Designing an antibody Fv against a Hymenobacter thioredoxin domain-containing protein

This site poses a mixed chemical problem: its helices and loops set nonpolar side chains beside an arginine and glutamates. A binder has to cover the greasy surface without leaving nearby charges stranded. The target is a thioredoxin domain-containing protein from Hymenobacter, possibly just one domain of it. All structures here are modelled, and the effects on binding are predicted from those models rather than measured.

Target sequence: MPLTTVLPDSSPAAEATVLLVLLPPVGTAQPVRAATLAALQALQQRLGSVIRVLTVDEGSYPVVVRSFAPVDLPAFVLVRRGVELWRQQGLPEGEFIVAELLSKLAPPGAAEPAAG

Starting antibody Fv: VH: EVQLQESGPSLVKPSQTLSLTCSVTGDTITFFRQSWIRKFPGNKLEYMGYISRSGSTSYHPSLKSRISITRDTSKNQYYLQLNSVTTEDTATYYCASGLSEVWGAGTTVTVSS VL: DIVLTQSPATLSVTPGDSVSLSCRASQSVKHLLHWYQQKSHESPRLLIKYAYYRDSGIPSRFSGSGSGTDFTLSINSVETEDFGMYFCQQVSRKWTTFGGGTKLEIK

Predicted starting complex, target first:
């Protein structure tokens, strides 16, 4: 799946690790949904600049959401440079989500083979 | 921005119940674990316990018989009750969220006659 | 419980020195370790989260390294504001624990 076509070209996310939050259409807005979206701001604060949290609404981007073939919505997909690193159906448990997401990244300064 | 603020009495008599409130803004308390931590006068930190996203609690073994952590999701608040306090419970009490990425400012509680 | 042993207990330095503080875990905590600064009568200030990542607003003179059981907090060119207590915390289990602390004090 060419994940680079699902992000705006001018987005800083094109050069960073992105957590895509795939959301169902707004047509069923409820207090729980609003509280859940507010939690994404708090998640972004805990991730700092290391992982950018972006929402992708099925109502606005149905082809993009379908291209991930989620079992159900909401779904979470961690992506870096077009490569999916991790995914989860439903909102994750808050206790270890930051640790788990960061665990999918190499430690800063870790050796990588030179690609030229 | 996520902010946590502790509130409650600064002085509690021995044998009474210490009751503290943590008010949370910028987050919903049902997404991350919410914890209570205390610092004793000698600068030792103790993780007292937490309430998970699901509402399940876990407590420090030394406190299990007298601690309770609860929440009110409609007020976005969670609470500490510590029964039968002694002078050894004199400490600064902090609420914290997640895996301790965010802390409140702390509130000092003295247990004294 | 996982025991965190911090060393040295006290480190006396002159501003401008570079220092390293050690935290050793009794079992592997992978990279799931936080470093805090705490001054008297203040909340703990998160410096380094998850062994490596500076929290927002933390100066670049603070850095963290290590994994598994052995971790280091480095402070390059200590400033007068840096004196105080430093704690590590493991967050690798449902139950988290703290180290006993290292006091960084002026020589």
């Amino acid at each position: 799946m060419p994940l680079t076509t699902v992000l705006p070209d001018s987005s800083p996310a094109a050069e960073a690790t992105v957590l895509l939050v795939l959301l169902p259409p707004v047509g069923t807005a409820q207090p729980v949904r609003a509280a859940t979206l507010a939690a994404l701001q708090a998640l972004q604060q805990r991730l700092g600049s290391v992982i950018r949290v972006l929402t992708v609404d099925e109502g606005s981007y149905p082809v993009v959401v379908r291209s991930f073939a989620p079992v159900d919505l909401p779904a979470f997909v961690l992506v870096r440079r077009g490569v999916e690193l991790w995914r989860q159906q439903g909102l994750p448990e808050g206790e270890f989500i930051v640790a788990e997401l960061l665990s999918k990244l190499a430690p800063p300064g870790a050796a990588e083979p030179a690609a030229g | 921005e996520v902010q946590l603020q502790e509130s409650g009495p600064s002085l509690v008599k021995p044998s009474q119940t210490l009751s503290l409130t943590c008010s949370v803004t910028g987050d919903t308390i049902t997404f991350f674990r919410q914890s209570w931590i205390r610092k004793f006068p000698g600068n030792k930190l103790e993780y007292m316990g937490y309430i998970s996203r699901s509402g399940s609690t876990s407590y420090h073994p030394s406190l299990k018989s007298r601690i309770s952590i609860t929440r009110d999701t409609s007020k976005n608040q969670y609470y500490l009750q510590l029964n039968s306090v002694t002078t050894e419970d004199t400490a600064t009490y902090y609420c914290a969220s997640g895996l301790s990425e965010v802390w409140g400012a702390g509130t000092t509680v003295t247990v004294s006659s | 419980d996982i025991v965190l042993t911090q060393s040295p207990a006290t480190l006396s330095v002159t501003p401008g020195d570079s220092v390293s503080l050690s935290c050793r875990a009794s079992q592997s905590v992978k990279h799931l370790l936080h470093w805090y600064q705490q001054k008297s009568h203040e909340s703990p200030r998160l410096l380094i989260k998850y062994a490596y990542y500076r929290d927002s607003g933390i100066p670049s003179r603070f850095s963290g390294s290590g994994s598994g059981t052995d971790f280091t907090l480095s402070i390059n060119s200590v400033e007068t504001e840096d004196f105080g207590m430093y704690f590590c915390q493991q967050v690798s289990r449902k139950w988290t624990t703290f180290g006993g602390g290292t006091k960084l004090e002026i020589k």

H: and L: mark the binder's heavy and light chains, and target residues have no prefix. Numbering runs sequentially along each chain. Each variant is built from and compared with the parent sequence, the best design so far.

1. Q: Does H:R53->K/L:H31->N/L:Y52->R make this Fv a weaker binder? A: No, it is predicted to be a stronger one, and it becomes the parent sequence. In CDR-H2, H:R53 lay against E93, whereas lysine hydrogen-bonds to the E93 backbone and, through its own backbone, to E95. L:R52 trades tyrosine's contact with P107 and P108 for a hydrogen bond to the A106 backbone, and L:N31 only grazes S103, where histidine rested. The new bonds may help, but the pose also shifts, and no single substitution can be credited.

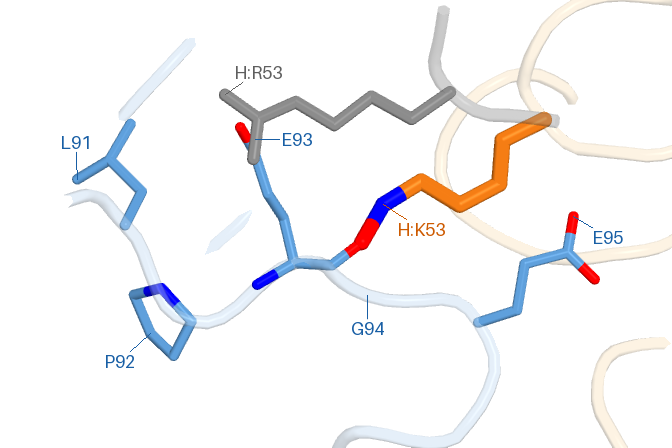
H:R53->K beside E93 and E95, with the old side chain gray, the new one orange and target residues blue. These views use one predicted model apiece and draw its polar contacts as dashes; the text goes by what most predictions agree on, which may be fewer bonds.

2. Q: True or false: H:F32->Y/L:R52->A/L:R54->Y would boost affinity. A: False; predicted affinity falls sharply. In CDR-H1, H:F32 touched A42 and R46, but tyrosine keeps only R46, perhaps because its hydroxyl suits the nonpolar surroundings poorly. The CDR-L2 substitutions give up hydrogen bonds to the A106 and A115 backbones, so the blame may be shared.

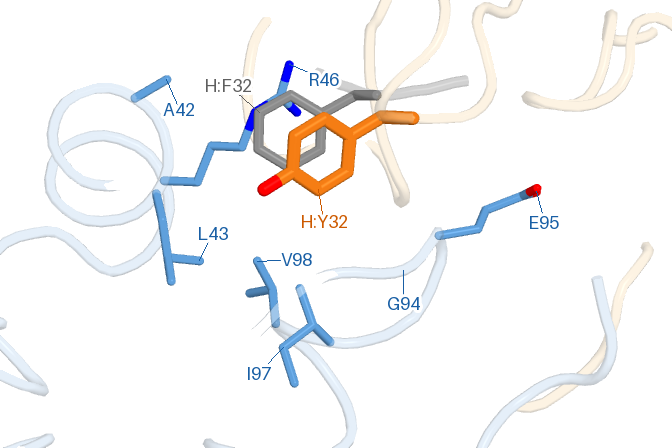
H:F32->Y near A42, L43 and R46.

3. Q: What's the binding verdict on H:F31->D/H:F32->Y/L:R52->H? A: Unfavorable: much weaker predicted binding. H:F31 covered helical A38, A39 and A42, while aspartate merely skims A39 and G94. An alanine patch offers a carboxylate nothing to replace its water. H:Y32 again loses A42, and L:H52 swaps the A106 bond for contact with P107 and P108 as the pose moves.

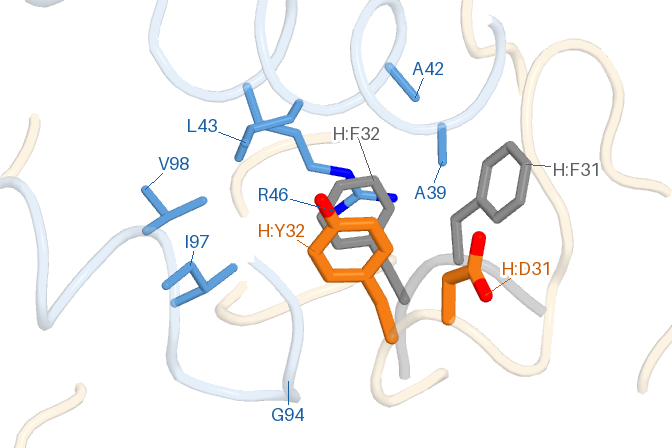
H:F31->D and H:F32->Y near A39, A42 and R46.

4. Q: Could L:N31->G weaken the interaction? A: Unlikely; predicted binding stays similar, and the parent sequence is kept. This CDR-L1 asparagine only brushed L102 and S103, so glycine's lack of contact apparently costs little.

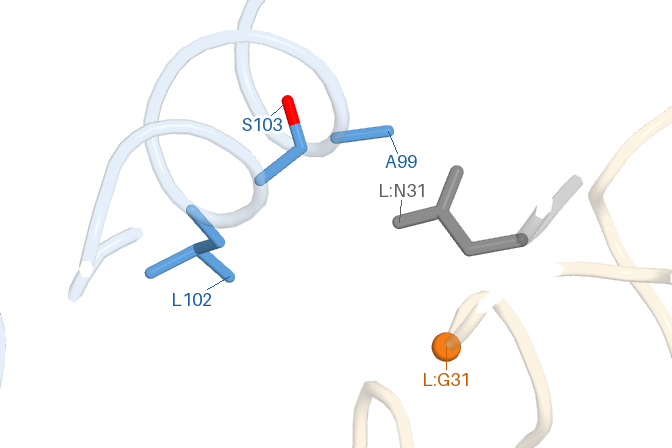
L:N31->G near A99, L102 and S103.

5. Q: Does H:R33->S/L:R54->V/L:D55->N make the Fv a weaker binder? A: Yes, it is predicted to be weaker. H:R33 in CDR-H1 formed a salt bridge with E95, which short, neutral serine hardly reaches. That is a plausible cause, although the light-chain substitutions also lose a backbone hydrogen bond and a faint contact with A115.

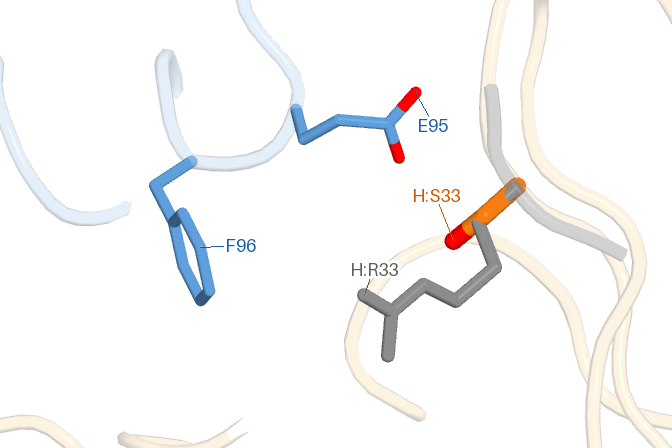
H:R33->S beside E95 and F96.

6. Q: True or false: L:D55->S would boost affinity. A: False; predicted affinity stays level, and the substitution is not kept. Aspartate only grazed A115 in the target's tail, and serine makes no lasting contact, suggesting that this charge contributes little.

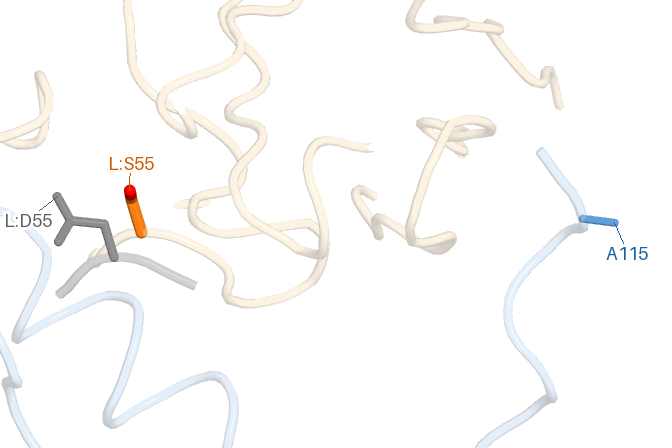
L:D55->S near A115.

7. Q: What's the binding verdict on H:F32->Y/L:R52->Y/L:Y53->R? A: Unfavorable: predicted binding is far weaker. The model cannot place this variant reliably, so its contacts are unknown. In the parent sequence, L:Y53 of CDR-L2 covers V50, L102 and L105, a nonpolar patch that probably suits arginine badly. However, H:Y32 has already appeared in much weaker variants and could also be responsible.

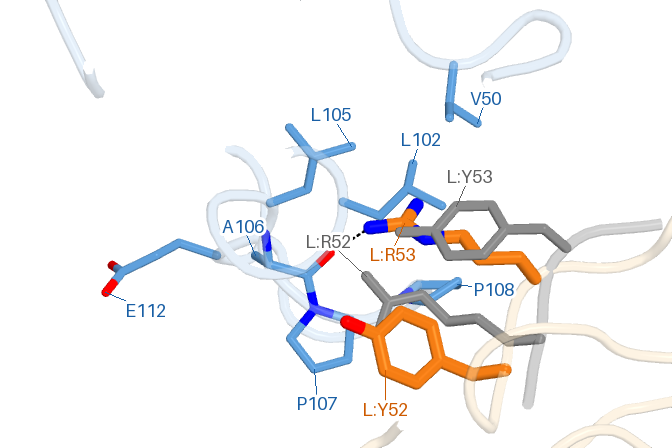
L:R52->Y and L:Y53->R near V50, L102, L105 and A106.

8. Q: Could H:F32->M/L:N31->Y/L:L32->F weaken the interaction? A: Yes, it is predicted to weaken it greatly, and no dependable binding geometry emerges. Flexible methionine replaces the ring against A42 and R46, while larger rings enter CDR-L1, where L:L32 already met A99. Lost shape matching and crowding are both possible.

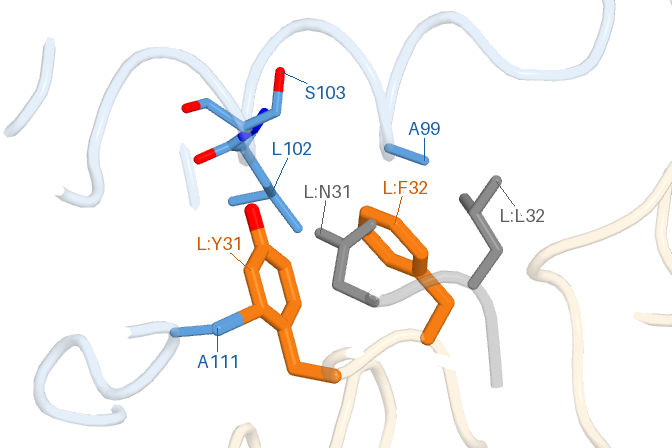
L:N31->Y and L:L32->F near A99, L102 and S103.

9. Q: Does H:F32->W make the Fv a weaker binder? A: No, a stronger one is predicted, and this becomes the parent sequence. Tryptophan keeps phenylalanine's contacts with A42 and R46 and also reaches L43 and V98. Its broader ring appears to fill the nonpolar space between the helices better. The gain belongs to this substitution alone and comes despite H:K53 losing its bond to E93.

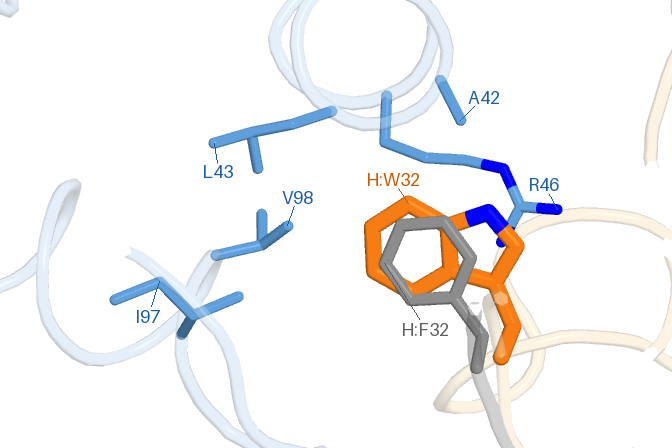
H:F32->W among A42, L43, R46, I97 and V98.

10. Q: True or false: L:Y53->F/L:D55->E/L:V91->F would boost affinity. A: False; computed affinity is about the same, so the parent sequence stays. L:F53 lacks tyrosine's hydrogen bond to the L102 backbone but still covers V50 and L102 and adds L105. L:E55 stays clear of the target, and L:F91 in CDR-L3 only skims F96, as valine did.

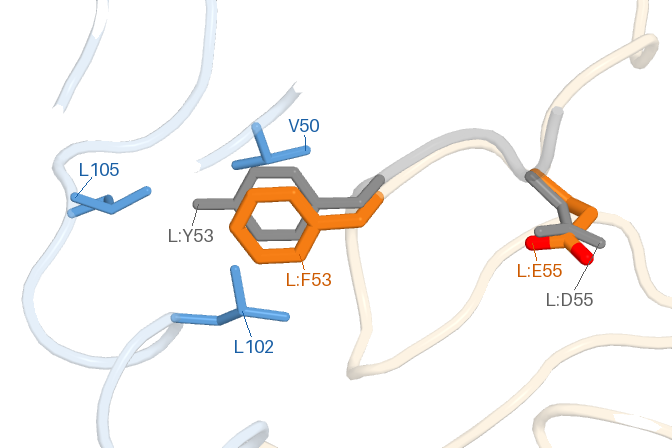
L:Y53->F and L:D55->E, with V50, L102 and L105.

11. Q: What's the binding verdict on L:R52->L? A: Indifferent: no real change is predicted, and arginine is retained. In this parent sequence it only brushes L102, L105 and A106, so little seems to be lost when leucine makes no stable contact.

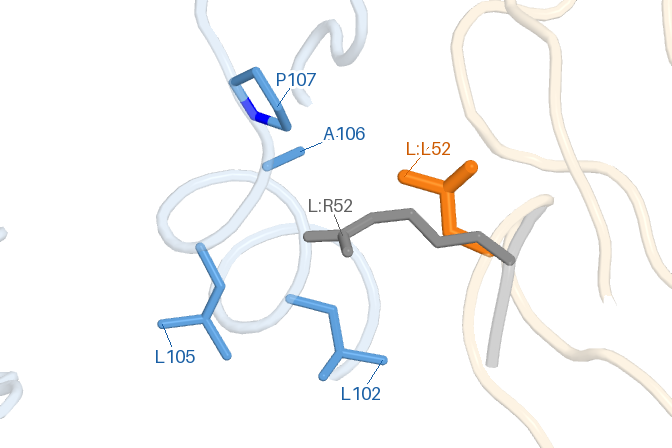
L:R52->L near L102, L105 and A106.

12. Q: Could H:W32->D weaken the interaction? A: Yes, predicted binding drops steeply. The contacts with A42, L43, R46 and V98 vanish, and aspartate instead lies against E95, hydrogen-bonding to its backbone. As the pose shifts, H:D27 loses its salt bridge to R46 and H:F31 leaves A38 and A39. The large ring therefore seems to anchor its neighbors too.

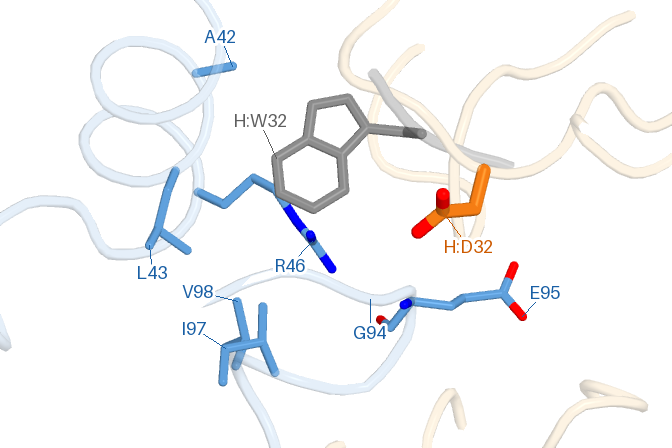
H:W32->D with A42, L43, R46, E95 and V98.

13. Q: Does H:D27->K/H:S97->D/L:S28->R make the Fv a weaker binder? A: Yes, far weaker in the prediction. H:D27 in CDR-H1 made a salt bridge with R46, and H:S97 in CDR-H3 hydrogen-bonded to it. Lysine reverses the charge and rests on A42, while the new aspartate finds no regular partner. L:R28 reaches P113 in the shifted pose, but that probably cannot offset the disruption around R46.

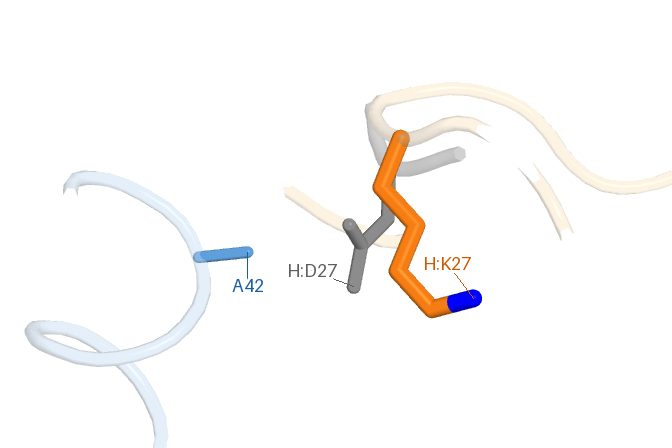
H:D27->K near A42, with the old binder laid onto the new pose.

14. Q: True or false: H:Y50->A/H:S97->D/L:Y53->D would boost affinity. A: False; predicted affinity plunges, and the binding mode is uncertain. H:Y50 only grazed E95, so likelier causes are replacing the serine that bonds to R46 and putting a carboxylate where a ring covered V50 and L102.

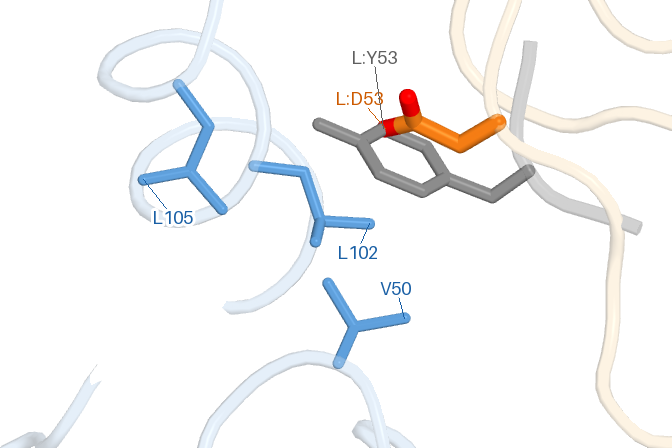
L:Y53->D near V50, L102 and L105, with the variant laid onto the earlier design's pose.

15. Q: What's the binding verdict on H:D27->K/L:S28->I/L:Y50->R? A: Unfavorable: much weaker predicted binding, with no trustworthy model of the complex. L:S28 had no regular contact, but H:D27 paired with R46, and L:Y50 in CDR-L2 lay across V98, A99 and L102. Positive charges would plausibly face repulsion at the former site and costly burial at the latter.

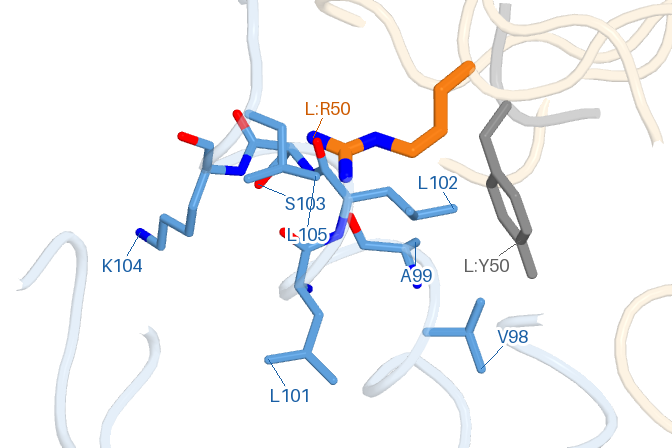
L:Y50->R near V98, A99 and L102, with the variant laid onto the earlier design's pose.

16. Q: Could L:S28->R/L:K49->V/L:Y53->E weaken the interaction? A: Yes, a large loss is predicted, and the variant's placement is unresolved. Framework residue L:K49 hydrogen-bonded to the R46 backbone, which valine's side chain cannot do. Glutamate also brings charge to the position facing V50 and L102. Either could matter.

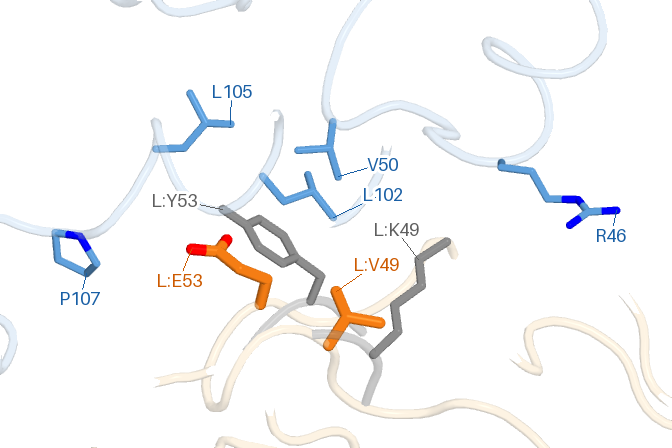
L:K49->V and L:Y53->E near R46, V50 and L102, with the variant laid onto the earlier design's pose.

17. Q: Does H:T28->S/L:W95->L/L:T96->S make the Fv a weaker binder? A: No, it is predicted to be stronger, and it becomes the parent sequence. None of these CDR-H1 and CDR-L3 positions holds a contact with the target before or after. Neighboring H:D27 gains contact with A42, hinting at a loop adjustment, but the contacts do not really explain the improvement.

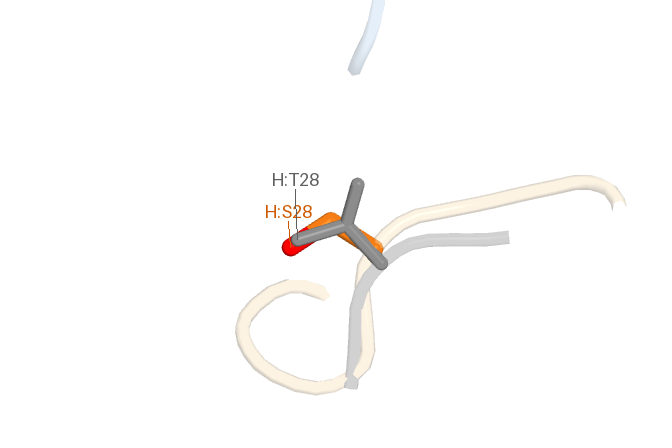
H:T28->S, with no target residue close enough to be drawn.

18. Q: True or false: L:Y53->F would boost affinity. A: False; predicted affinity holds steady, and tyrosine stays. Phenylalanine again gives up the bond to the L102 backbone, keeps V50 and L102, and picks up L105. Here the ring appears to matter more than the hydroxyl.

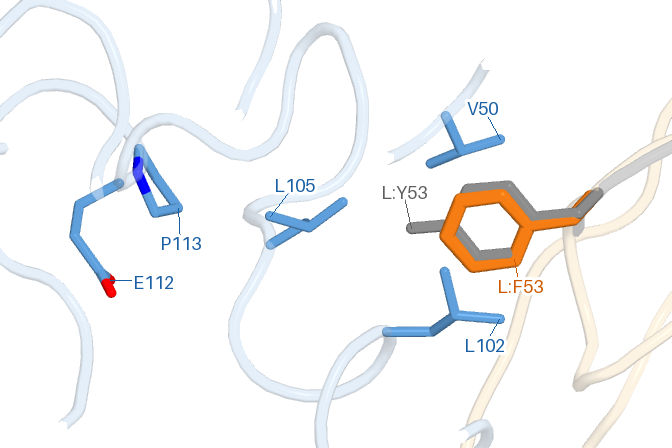
L:Y53->F against V50, L102 and L105.

The best design overall is variant 17, which combines the substitutions of variants 1, 9 and 17. It is predicted to bind far better than the starting Fv, with a confidently modelled interface.

Final sequence: VH: EVQLQESGPSLVKPSQTLSLTCSVTGDSITFWRQSWIRKFPGNKLEYMGYISKSGSTSYHPSLKSRISITRDTSKNQYYLQLNSVTTEDTATYYCASGLSEVWGAGTTVTVSS VL: DIVLTQSPATLSVTPGDSVSLSCRASQSVKNLLHWYQQKSHESPRLLIKYARYRDSGIPSRFSGSGSGTDFTLSINSVETEDFGMYFCQQVSRKLSTFGGGTKLEIK

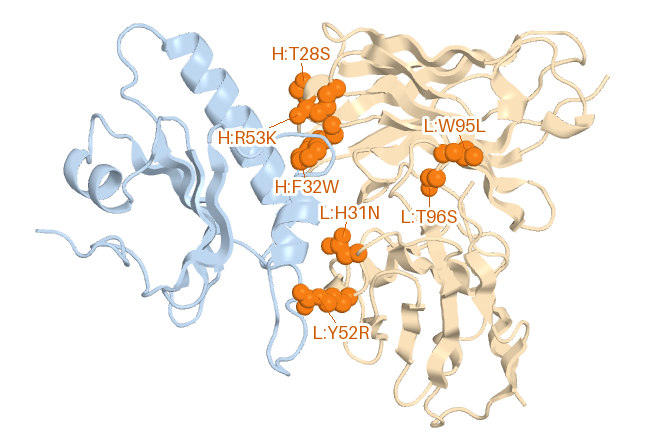
The whole final complex, with the target pale blue, the binder pale orange and side chains that differ from the start as orange spheres.

The predictions favor nonpolar cover on this target's helices and matching charges alongside. The clearest preference is for tryptophan at H:32, against A42, L43, R46, I97 and V98. The favored design also has aromatic rings at H:31 over A38, A39 and A42, at L:50 over V98, A99 and L102, and at L:53 over V50 and L102, where tyrosine and phenylalanine serve about equally. H:L99 and L:L32 cover F96. R46 is met by acidic H:D27 and H:E101 and the H:S97 hydroxyl, and E95 by H:R33 and H:K53. L:31, L:52 and L:55 tolerate the single substitutions tried.

The predictions disfavor aspartate at H:32. They also argue against tyrosine or methionine there, charges at H:31, L:50 or L:53, and removing the partners of R46 or E95, although that evidence comes only from combined substitutions.